Engineer: The target is an acylphosphatase from Chitinophagaceae, with this sequence: MPTQEWTISGRVQGVFYRASARQKAETLGLTGWVKNLPDGSVRLRATGPDGALAAMEAWCKVGPPGARVTEMQAQMLPEEQFDGFQIIR

The binder is a nanobody of 124 residues that starts as: QVQLVESGGGLVQTGDSLRLSCAASGRTSSIDEMGWFRQAPGKERELVAAIRGSDGSTYYADFAKGRFTISRDNAKNMLYLRMSSLKPEDTAVYYCAADAPSSPKNDRDLKLYWGQGTQVTVSS

In silico complex, binder last:
């Protein structure tokens, strides 16, 4: 199954973006992780079917109600397997 | 594991103030983000305010700006929400939430923990 990575910029840290992202990813059956980056962005990496990845991407552009997403970069990665979906510190 | 217990809710009138408290216990040194959510009948739970453990930075929802103040006492493991100029639309169950490790052996894998909630009712 494909692996995709997003880097989400804006007001995305300190608003429970990571917790909300985990909940959404789990609902979609995705595995992977989400973390805060030092520059204030959030990075999310997920493995799953193309349809679930597309739904996750659409969600990431919006985020939880407290988020204001101003930019998002996406890239396809070599397939990587994960045990569930984790929030990484 | 982390346990969160809210207190300070009650029945008040429009224009009143309340201070909510949240006592954190358990593995509290590893808490990352803390915040207050609220849920009114028939509505989805929504973020009210948040505070980061690392630098104390805060976020407020638009309806809370200028009326609510979040603060954290790290030494006492307490989170507070001071609410002023309360309106009937602020009526909700208020929940304390925290991101903290789910396992003692993996402090990088965070989970979202919730309190049981405290009812705030604002009458007109």
């Amino acid at each position: 199954m494909p692996t995709q990575e997003w880097t989400i910029s804006g007001r995305v840290q300190g608003v429970f973006y990571r917790a909300s992202a985990r909940q959404k990813a789990e609902t979609l059956g995705l595995t992977g992780w989400v973390k805060n980056l030092p520059d204030g962005s959030v990075r999310l990496r997920a493995t799953g079917p193309d349809g679930a990845l597309a739904a996750m991407e659409a969600w990431c552009k919006v985020g939880p109600p407290g988020a204001r997403v101003t930019e998002m970069q996406a890239q396809m990665l070599p397939e990587e397997q994960f045990d569930g979906f984790q929030i990484i510190r | 594991q982390v346990q969160l217990v809210e207190s300070g809710g009650g029945l008040v009138q429009t224009g009143d103030s309340l201070r909510l408290s949240c006592a954190a216990s358990g593995r509290t040194s590893s808490i990352d983000e803390m915040g207050w959510f609220r849920q009114a009948p028939g509505k989805e739970r929504e973020l009210v305010a948040a505070i980061r453990g690392s630098d104390g930075s805060t976020y407020y929802a638009d309806f809370a700006k200028g009326r609510f103040t979040i603060s954290r006492d790290n030494a006492k493991n307490m989170l507070y929400l001071r609410m002023s100029s309360l309106k009937p639309e602020d009526t909700a169950v208020y929940y304390c939430a925290a991101d903290a490790p789910s396992s003692p052996k993996n402090d990088r894998d965070l989970k979202l923990y919730w309190g049981q909630g405290t009812q705030v009712t604002v009458s007109s």

How does it sit, numbering each chain sequentially rather than by an antibody scheme?

Analyst: It surrounds the target's Phe16, a loop residue, with Glu33, Ala50, Asp99, Leu112 and the framework residues Phe37 and Leu47. The binder's Asp32, Glu33 and Asp99 form salt bridges with Arg18 on a target helix, while CDR3 pairs backbone to backbone with the target's Ile87 and Arg89. All structures and outcomes here come from computational prediction, not measurement.

Engineer: What happens with glycine in place of Asp32 in CDR1 and leucine in place of Pro101 in CDR3?

Analyst: Asp32 pairs with the target's Arg18, and Pro101 only grazes its Arg89. Predicted binding is essentially unchanged, so neither change is kept. Gly32 has no steady contact and the binder's Asp99 leaves the target's Phe16, but Leu101 rests against Arg89. The new packing may offset the losses.

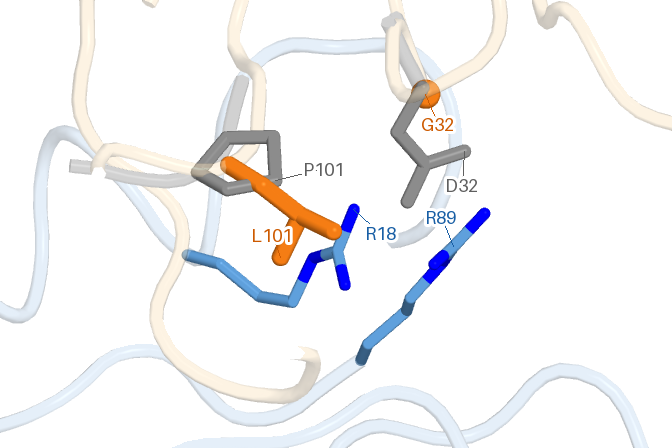
Glycine in place of Asp32 and leucine in place of Pro101, with old side chains gray, new ones orange, and the target's Arg18 and Arg89 blue. Throughout, dashed lines are the polar contacts of just the one model drawn; only those that persist from model to model count as bonds in the text.

Engineer: And arginine in place of Ala50 in CDR2, with tyrosine in place of Asp109 in CDR3?

Analyst: Ala50 lies against the target's Phe16, and Asp109 against its Gln86. Predicted affinity falls sharply, and the mutant has no reliable placement. A long, charged arginine may crowd Phe16, though the effects of the two changes cannot be separated.

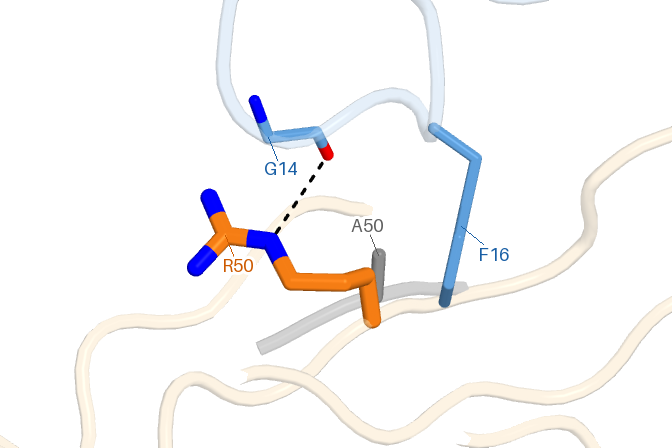
Arginine in place of Ala50, with the target's Gly14 and Phe16.

Engineer: What about phenylalanine in place of Leu110 and lysine in place of Leu112, both in CDR3?

Analyst: Leu110 lies against the target's Ile87 and Arg89, and its backbone hydrogen-bonds to the target's Arg22 and Ile87. Leu112 touches the target's Phe16. The pair is predicted to be strongly deleterious, leaving no trustworthy arrangement. Burying lysine's charge beside Phe16 could be costly, as could the extra bulk at position 110.

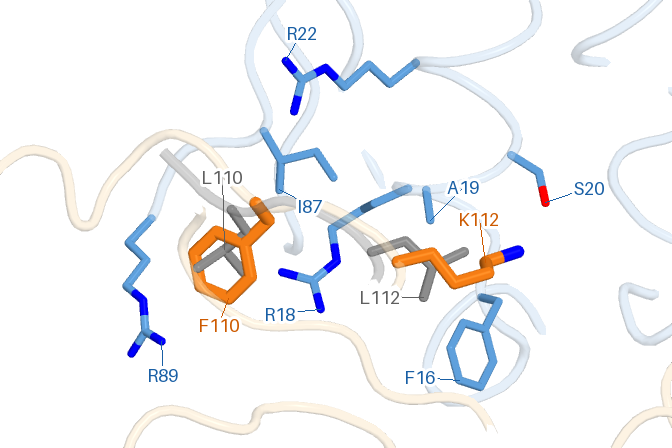
Phenylalanine in place of Leu110 and lysine in place of Leu112, with the target's Phe16, Arg22, Ile87 and Arg89.

Engineer: How does leucine in place of Arg52 fare?

Analyst: This CDR2 arginine hydrogen-bonds to the target's Gln13 and covers its Gly14. The change is predicted to be neutral and is not kept. Leucine still covers Gly14 but loses the hydrogen bond. Elsewhere, the binder's Asp99 leaves the target's Phe16, while Glu33 gains a possibly compensating bond to the backbone of the target's Val15.

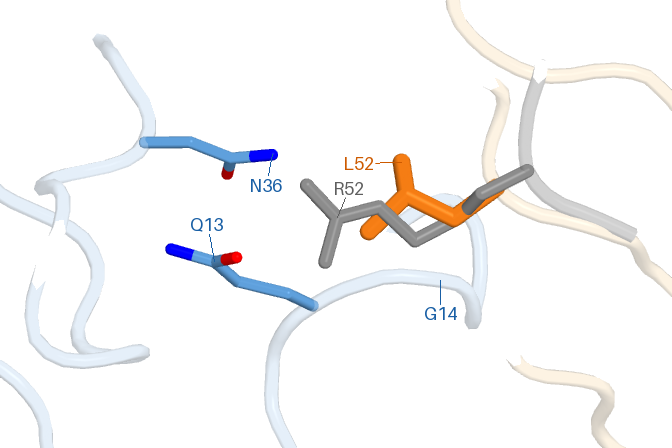
Leucine in place of Arg52, with the target's Gln13, Gly14 and Asn36.

Engineer: And glutamate in place of Arg52, together with glycine in place of Arg108?

Analyst: Arg52 meets the target's Gln13 and Gly14, while Arg108 in CDR3 pairs backbones with its Arg89. Predicted binding is reduced. Glu52 rests on Gly14 and bonds to its backbone instead of to Gln13, and Gly108 only skims the target's last three residues. Glycine's flexibility may loosen the pairing, but the charge reversal at position 52 could also matter.

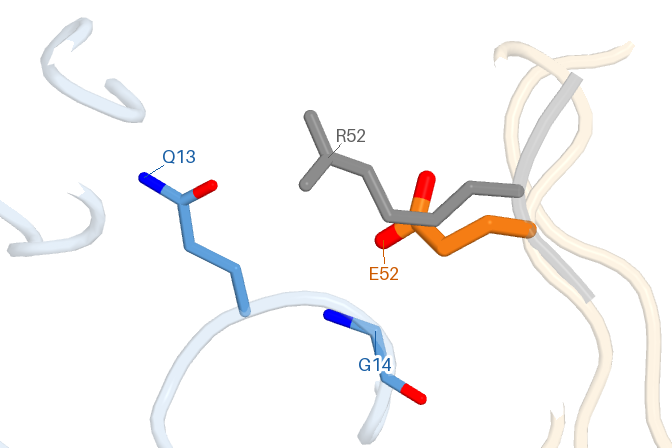
Glutamate in place of Arg52, with the target's Gln13 and Gly14.

Engineer: What of aspartate in place of Ser30 and glutamate in place of Leu110?

Analyst: The backbone of Ser30, in CDR1, bonds to the target's Arg89, and Leu110 lies along its Ile87 and Arg89. Predicted affinity holds level, so the starting design stays. Asp30 hardly reaches Arg89. Glu110 loses the bond to the target's Arg22 but keeps the packing and the Ile87 backbone pairing, adding salt bridges to the target's Arg18 and Arg89. The binder's Ala97 also meets the target's Phe16. These gains and losses may cancel.

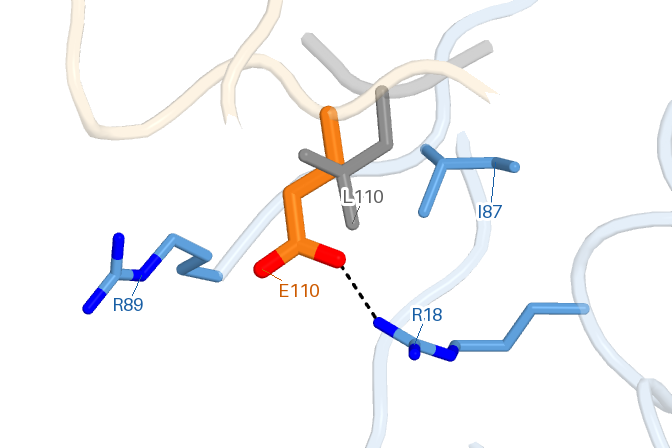
Glutamate in place of Leu110, with the target's Arg18, Ile87 and Arg89.

Engineer: What does glycine in place of Leu112 do?

Analyst: Leu112 is part of the wall around the target's Phe16. Predicted binding is greatly reduced, and the mutant cannot be placed with confidence. Glycine offers no side chain, which suggests that the ring needs hydrophobic cover here.

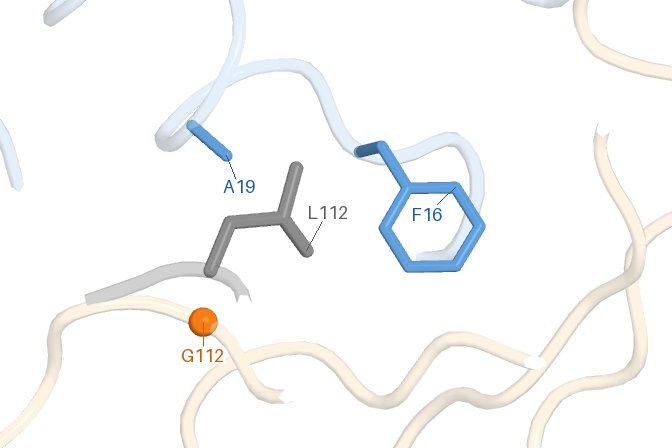
Glycine in place of Leu112, with the target's Phe16 and Ala19.

Engineer: How about aspartate in place of Glu33 and asparagine in place of Arg108?

Analyst: Glu33, in CDR1, touches the target's Gly14 and Phe16, bonds to their backbones and pairs with its Arg18. Arg108 bonds to the backbone of the target's Arg89. Predicted affinity rises sharply, making this the best design so far, and both changes carry forward. Asp33 keeps only the Phe16 packing and the salt bridge, while Asn108 keeps the backbone bond. The contacts do not explain the gain. A shorter acid may fit better, or removing an arginine may ease repulsion near Arg89.

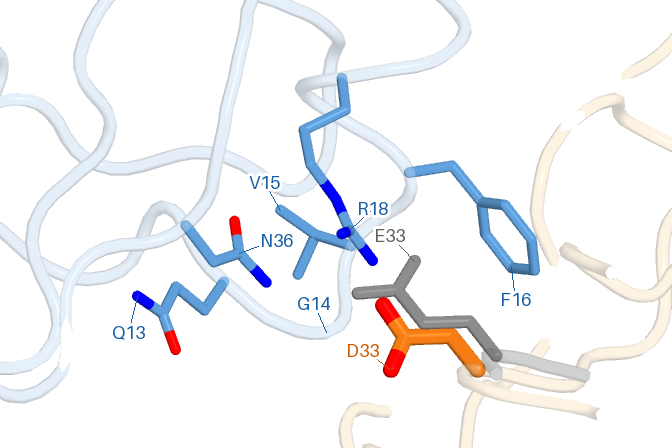
Aspartate in place of Glu33, with the target's Gly14, Val15, Phe16 and Arg18.

Engineer: From there, what about proline in place of Asp99 and aspartate in place of Asn108?

Analyst: Asp99, in CDR3, touches the target's Phe16 and pairs with its Arg18, while Asn108 bonds to its Arg89. This mutant is predicted to be highly deleterious, with no dependable binding geometry. Proline removes a charge and restricts the backbone, which may distort CDR3, although Asp108 could share the blame.

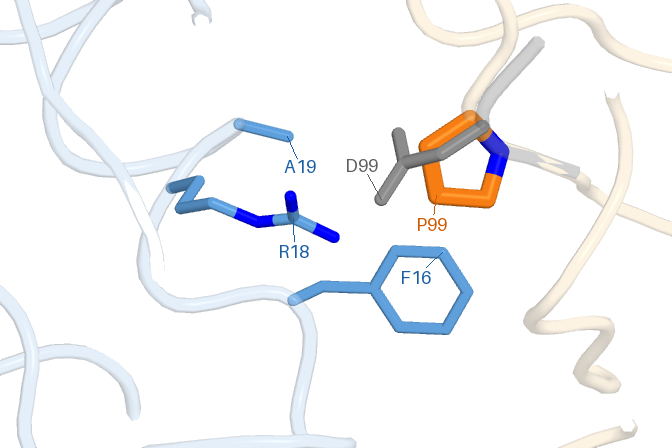
Proline in place of Asp99, laid onto the earlier design's pose, with the target's Phe16, Arg18 and Ala19.

Engineer: And glutamine in place of Asp32?

Analyst: Asp32 forms a salt bridge with the target's Arg18. Predicted affinity falls steeply. Glutamine hydrogen-bonds to Arg18 and presses against the target's Arg89, which loses its bonds to the backbones of the binder's Ser30, Asp107 and Asn108. Since glycine is tolerated here in the earlier double mutant, disturbing Arg89 may matter more than losing the charge.

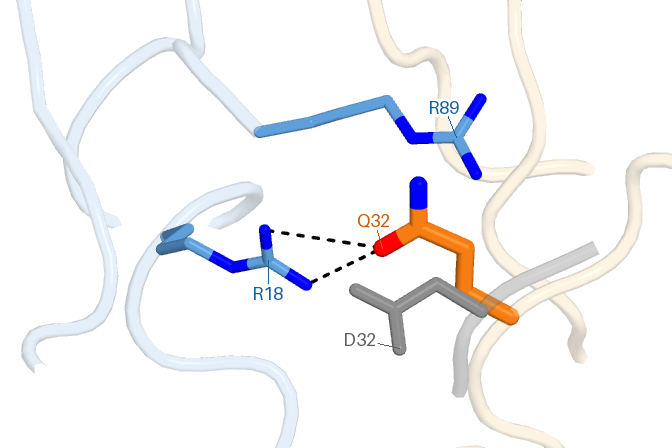
Glutamine in place of Asp32, with the target's Arg18 and Arg89.

Engineer: What happens with lysine in place of Arg52?

Analyst: In this design Arg52 bonds to the target's Gln13 and lies against both Gln13 and Gly14. Predicted binding is improved, and lysine joins the best design so far. It makes the same contacts, so they leave the gain unexplained. Perhaps its slimmer charged tip fits this loop more easily.

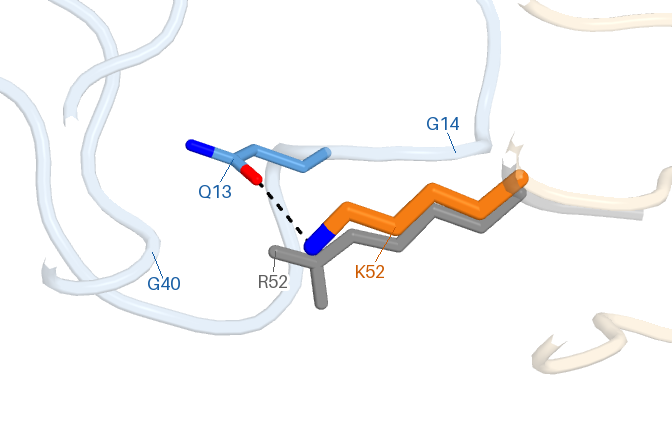
Lysine in place of Arg52, with the target's Gln13, Gly14 and Gly40.

Engineer: And leucine in place of Lys52?

Analyst: Lys52 offers packing against the target's Gln13 and Gly14, plus a hydrogen bond to Gln13. Predicted affinity falls, so lysine stays. Leucine keeps the packing without the bond, and the binder's Asn108 loses its link to the target's Arg89. This fits the earlier results, in which leucine roughly matches arginine and lysine beats arginine, so the hydrogen bond alone probably does not set the preference.

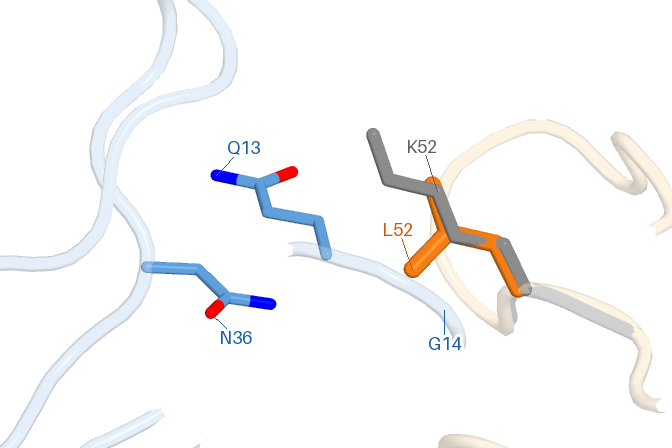
Leucine in place of Lys52, with the target's Gln13, Gly14 and Asn36.

Engineer: How does valine in place of Tyr59 fare?

Analyst: Tyr59, in CDR2, spans the target's Arg11, Val15 and Gly66. The change is predicted to be strongly deleterious. Valine touches the first two but misses Gly66, and the bond between the binder's Asn108 and the target's Arg89 disappears. Valine is probably too short to bridge the two target loops.

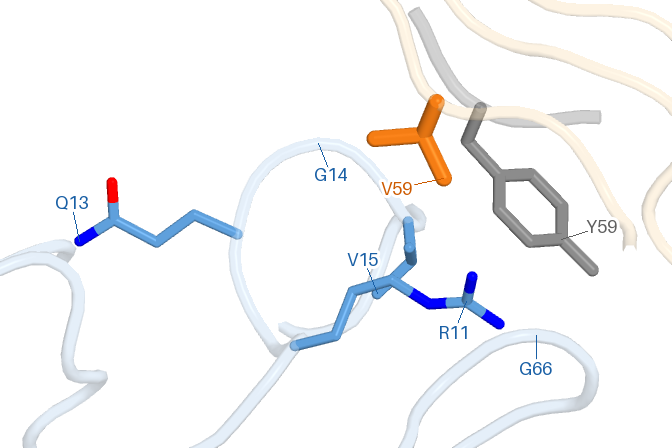
Valine in place of Tyr59, with the target's Arg11, Val15 and Gly66.

Engineer: What about phenylalanine in place of Gly35?

Analyst: Gly35, in CDR1, is only just in contact with the target's Phe16. Predicted binding is severely reduced, and no convincing complex emerges. The added ring likely fills the space that Phe16 needs.

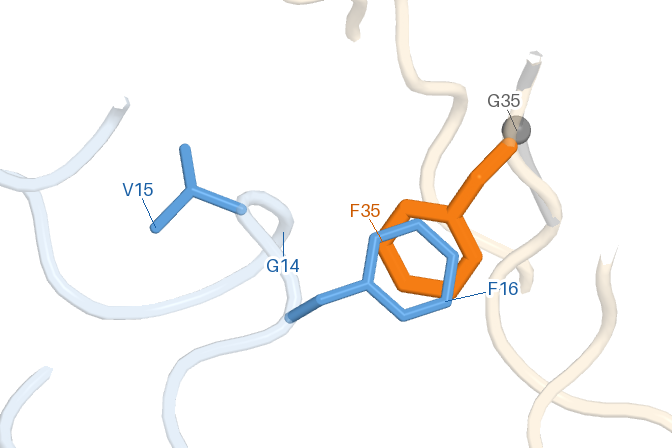
Phenylalanine in place of Gly35, laid onto the earlier design's pose, with the target's Gly14, Val15 and Phe16.

Engineer: And leucine in place of Asp109?

Analyst: Asp109 rests against Gln86 on a target strand. The change is predicted to be beneficial and enters the best design so far. Leucine itself only brushes the target's Gln86, Ile87 and Ile88. The binder's Ala97 now meets the target's Phe16, while Leu110 loses its bond to the target's Arg22, so the benefit may come indirectly from CDR3 settling differently.

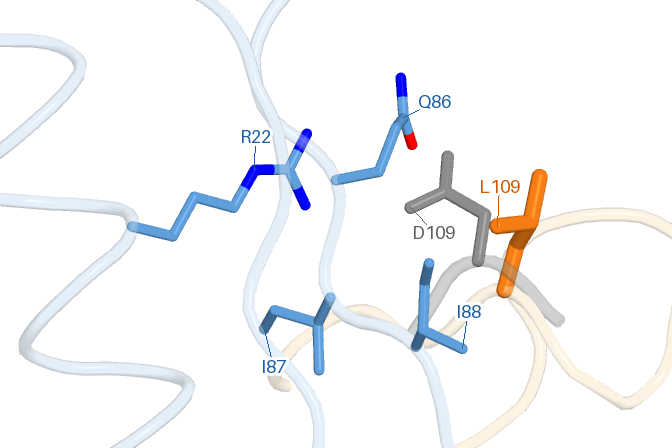
Leucine in place of Asp109, with the target's Arg22, Gln86, Ile87 and Ile88.

Engineer: What does phenylalanine in place of Tyr59 do?

Analyst: Tyr59 still lies across the target's Arg11, Val15 and Gly66. Predicted binding is about the same, and tyrosine stays. Phenylalanine preserves those contacts, suggesting that the ring matters more than the hydroxyl.

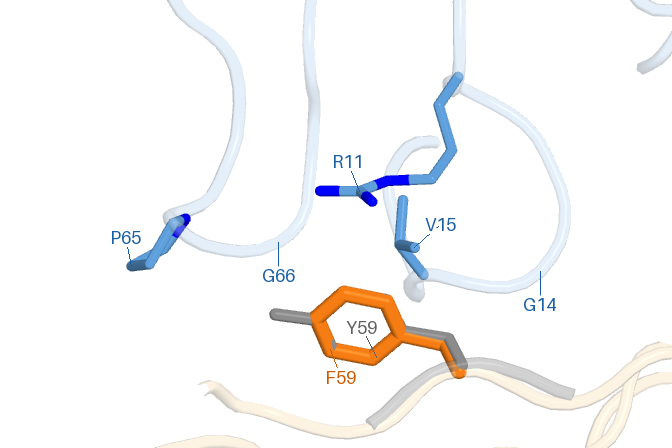
Phenylalanine in place of Tyr59, with the target's Arg11, Val15 and Gly66.

Engineer: And tyrosine in place of Asn108?

Analyst: Asn108 pairs its backbone with that of the target's Arg89. The change is predicted to be neutral and is not kept. Tyrosine makes the same bond, and a contact made through the backbone can plausibly tolerate quite different side chains.

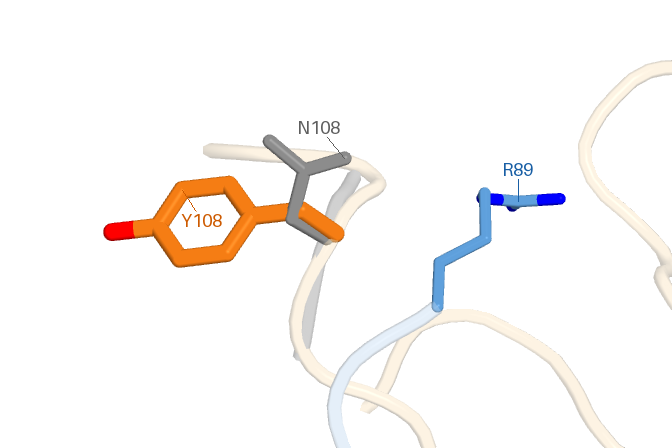
Tyrosine in place of Asn108, with the target's Arg89.

Engineer: Which design is best overall?

Analyst: It has aspartate in place of Glu33, lysine in place of Arg52, asparagine in place of Arg108 and leucine in place of Asp109. Its predicted binding is greatly improved over the start, and its interface is modelled with confidence. The sequence is: QVQLVESGGGLVQTGDSLRLSCAASGRTSSIDDMGWFRQAPGKERELVAAIKGSDGSTYYADFAKGRFTISRDNAKNMLYLRMSSLKPEDTAVYYCAADAPSSPKNDNLLKLYWGQGTQVTVSS

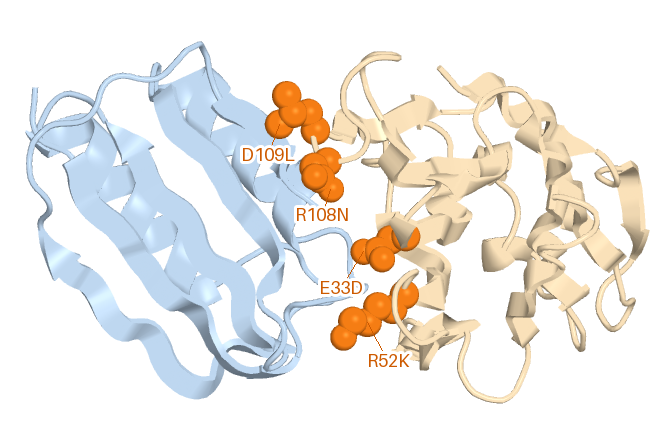
The whole final complex, with the target pale blue, the binder pale orange and the side chains that differ from the start as orange spheres.

Engineer: So what does this target want from a binder?

Analyst: The predictions favor a roomy, largely hydrophobic pocket for the target's Phe16, lined by the binder's Phe37, Leu47, Ala50, Ala97 and Leu112, with a small residue at 35. At the rim they favor aspartates at binder positions 32 and 33, facing the target's Arg18. In CDR2 they prefer lysine at 52, against the target's Gln13 and Gly14, and an aromatic ring at 59 that reaches its Gly66.

In CDR3 they favor backbone pairing from positions 108 and 110 to the target's Arg89 and Ile87, with asparagine or tyrosine at 108 and leucine at 109. The gain from the binder's Asp33 and Asn108 is known only as a pair.

The single changes to avoid are phenylalanine at 35, glycine at 112, valine at 59 and glutamine at 32. Arginine at 50, proline at 99, glycine at 108 and lysine at 112 are also suspect, though each appears only alongside another change.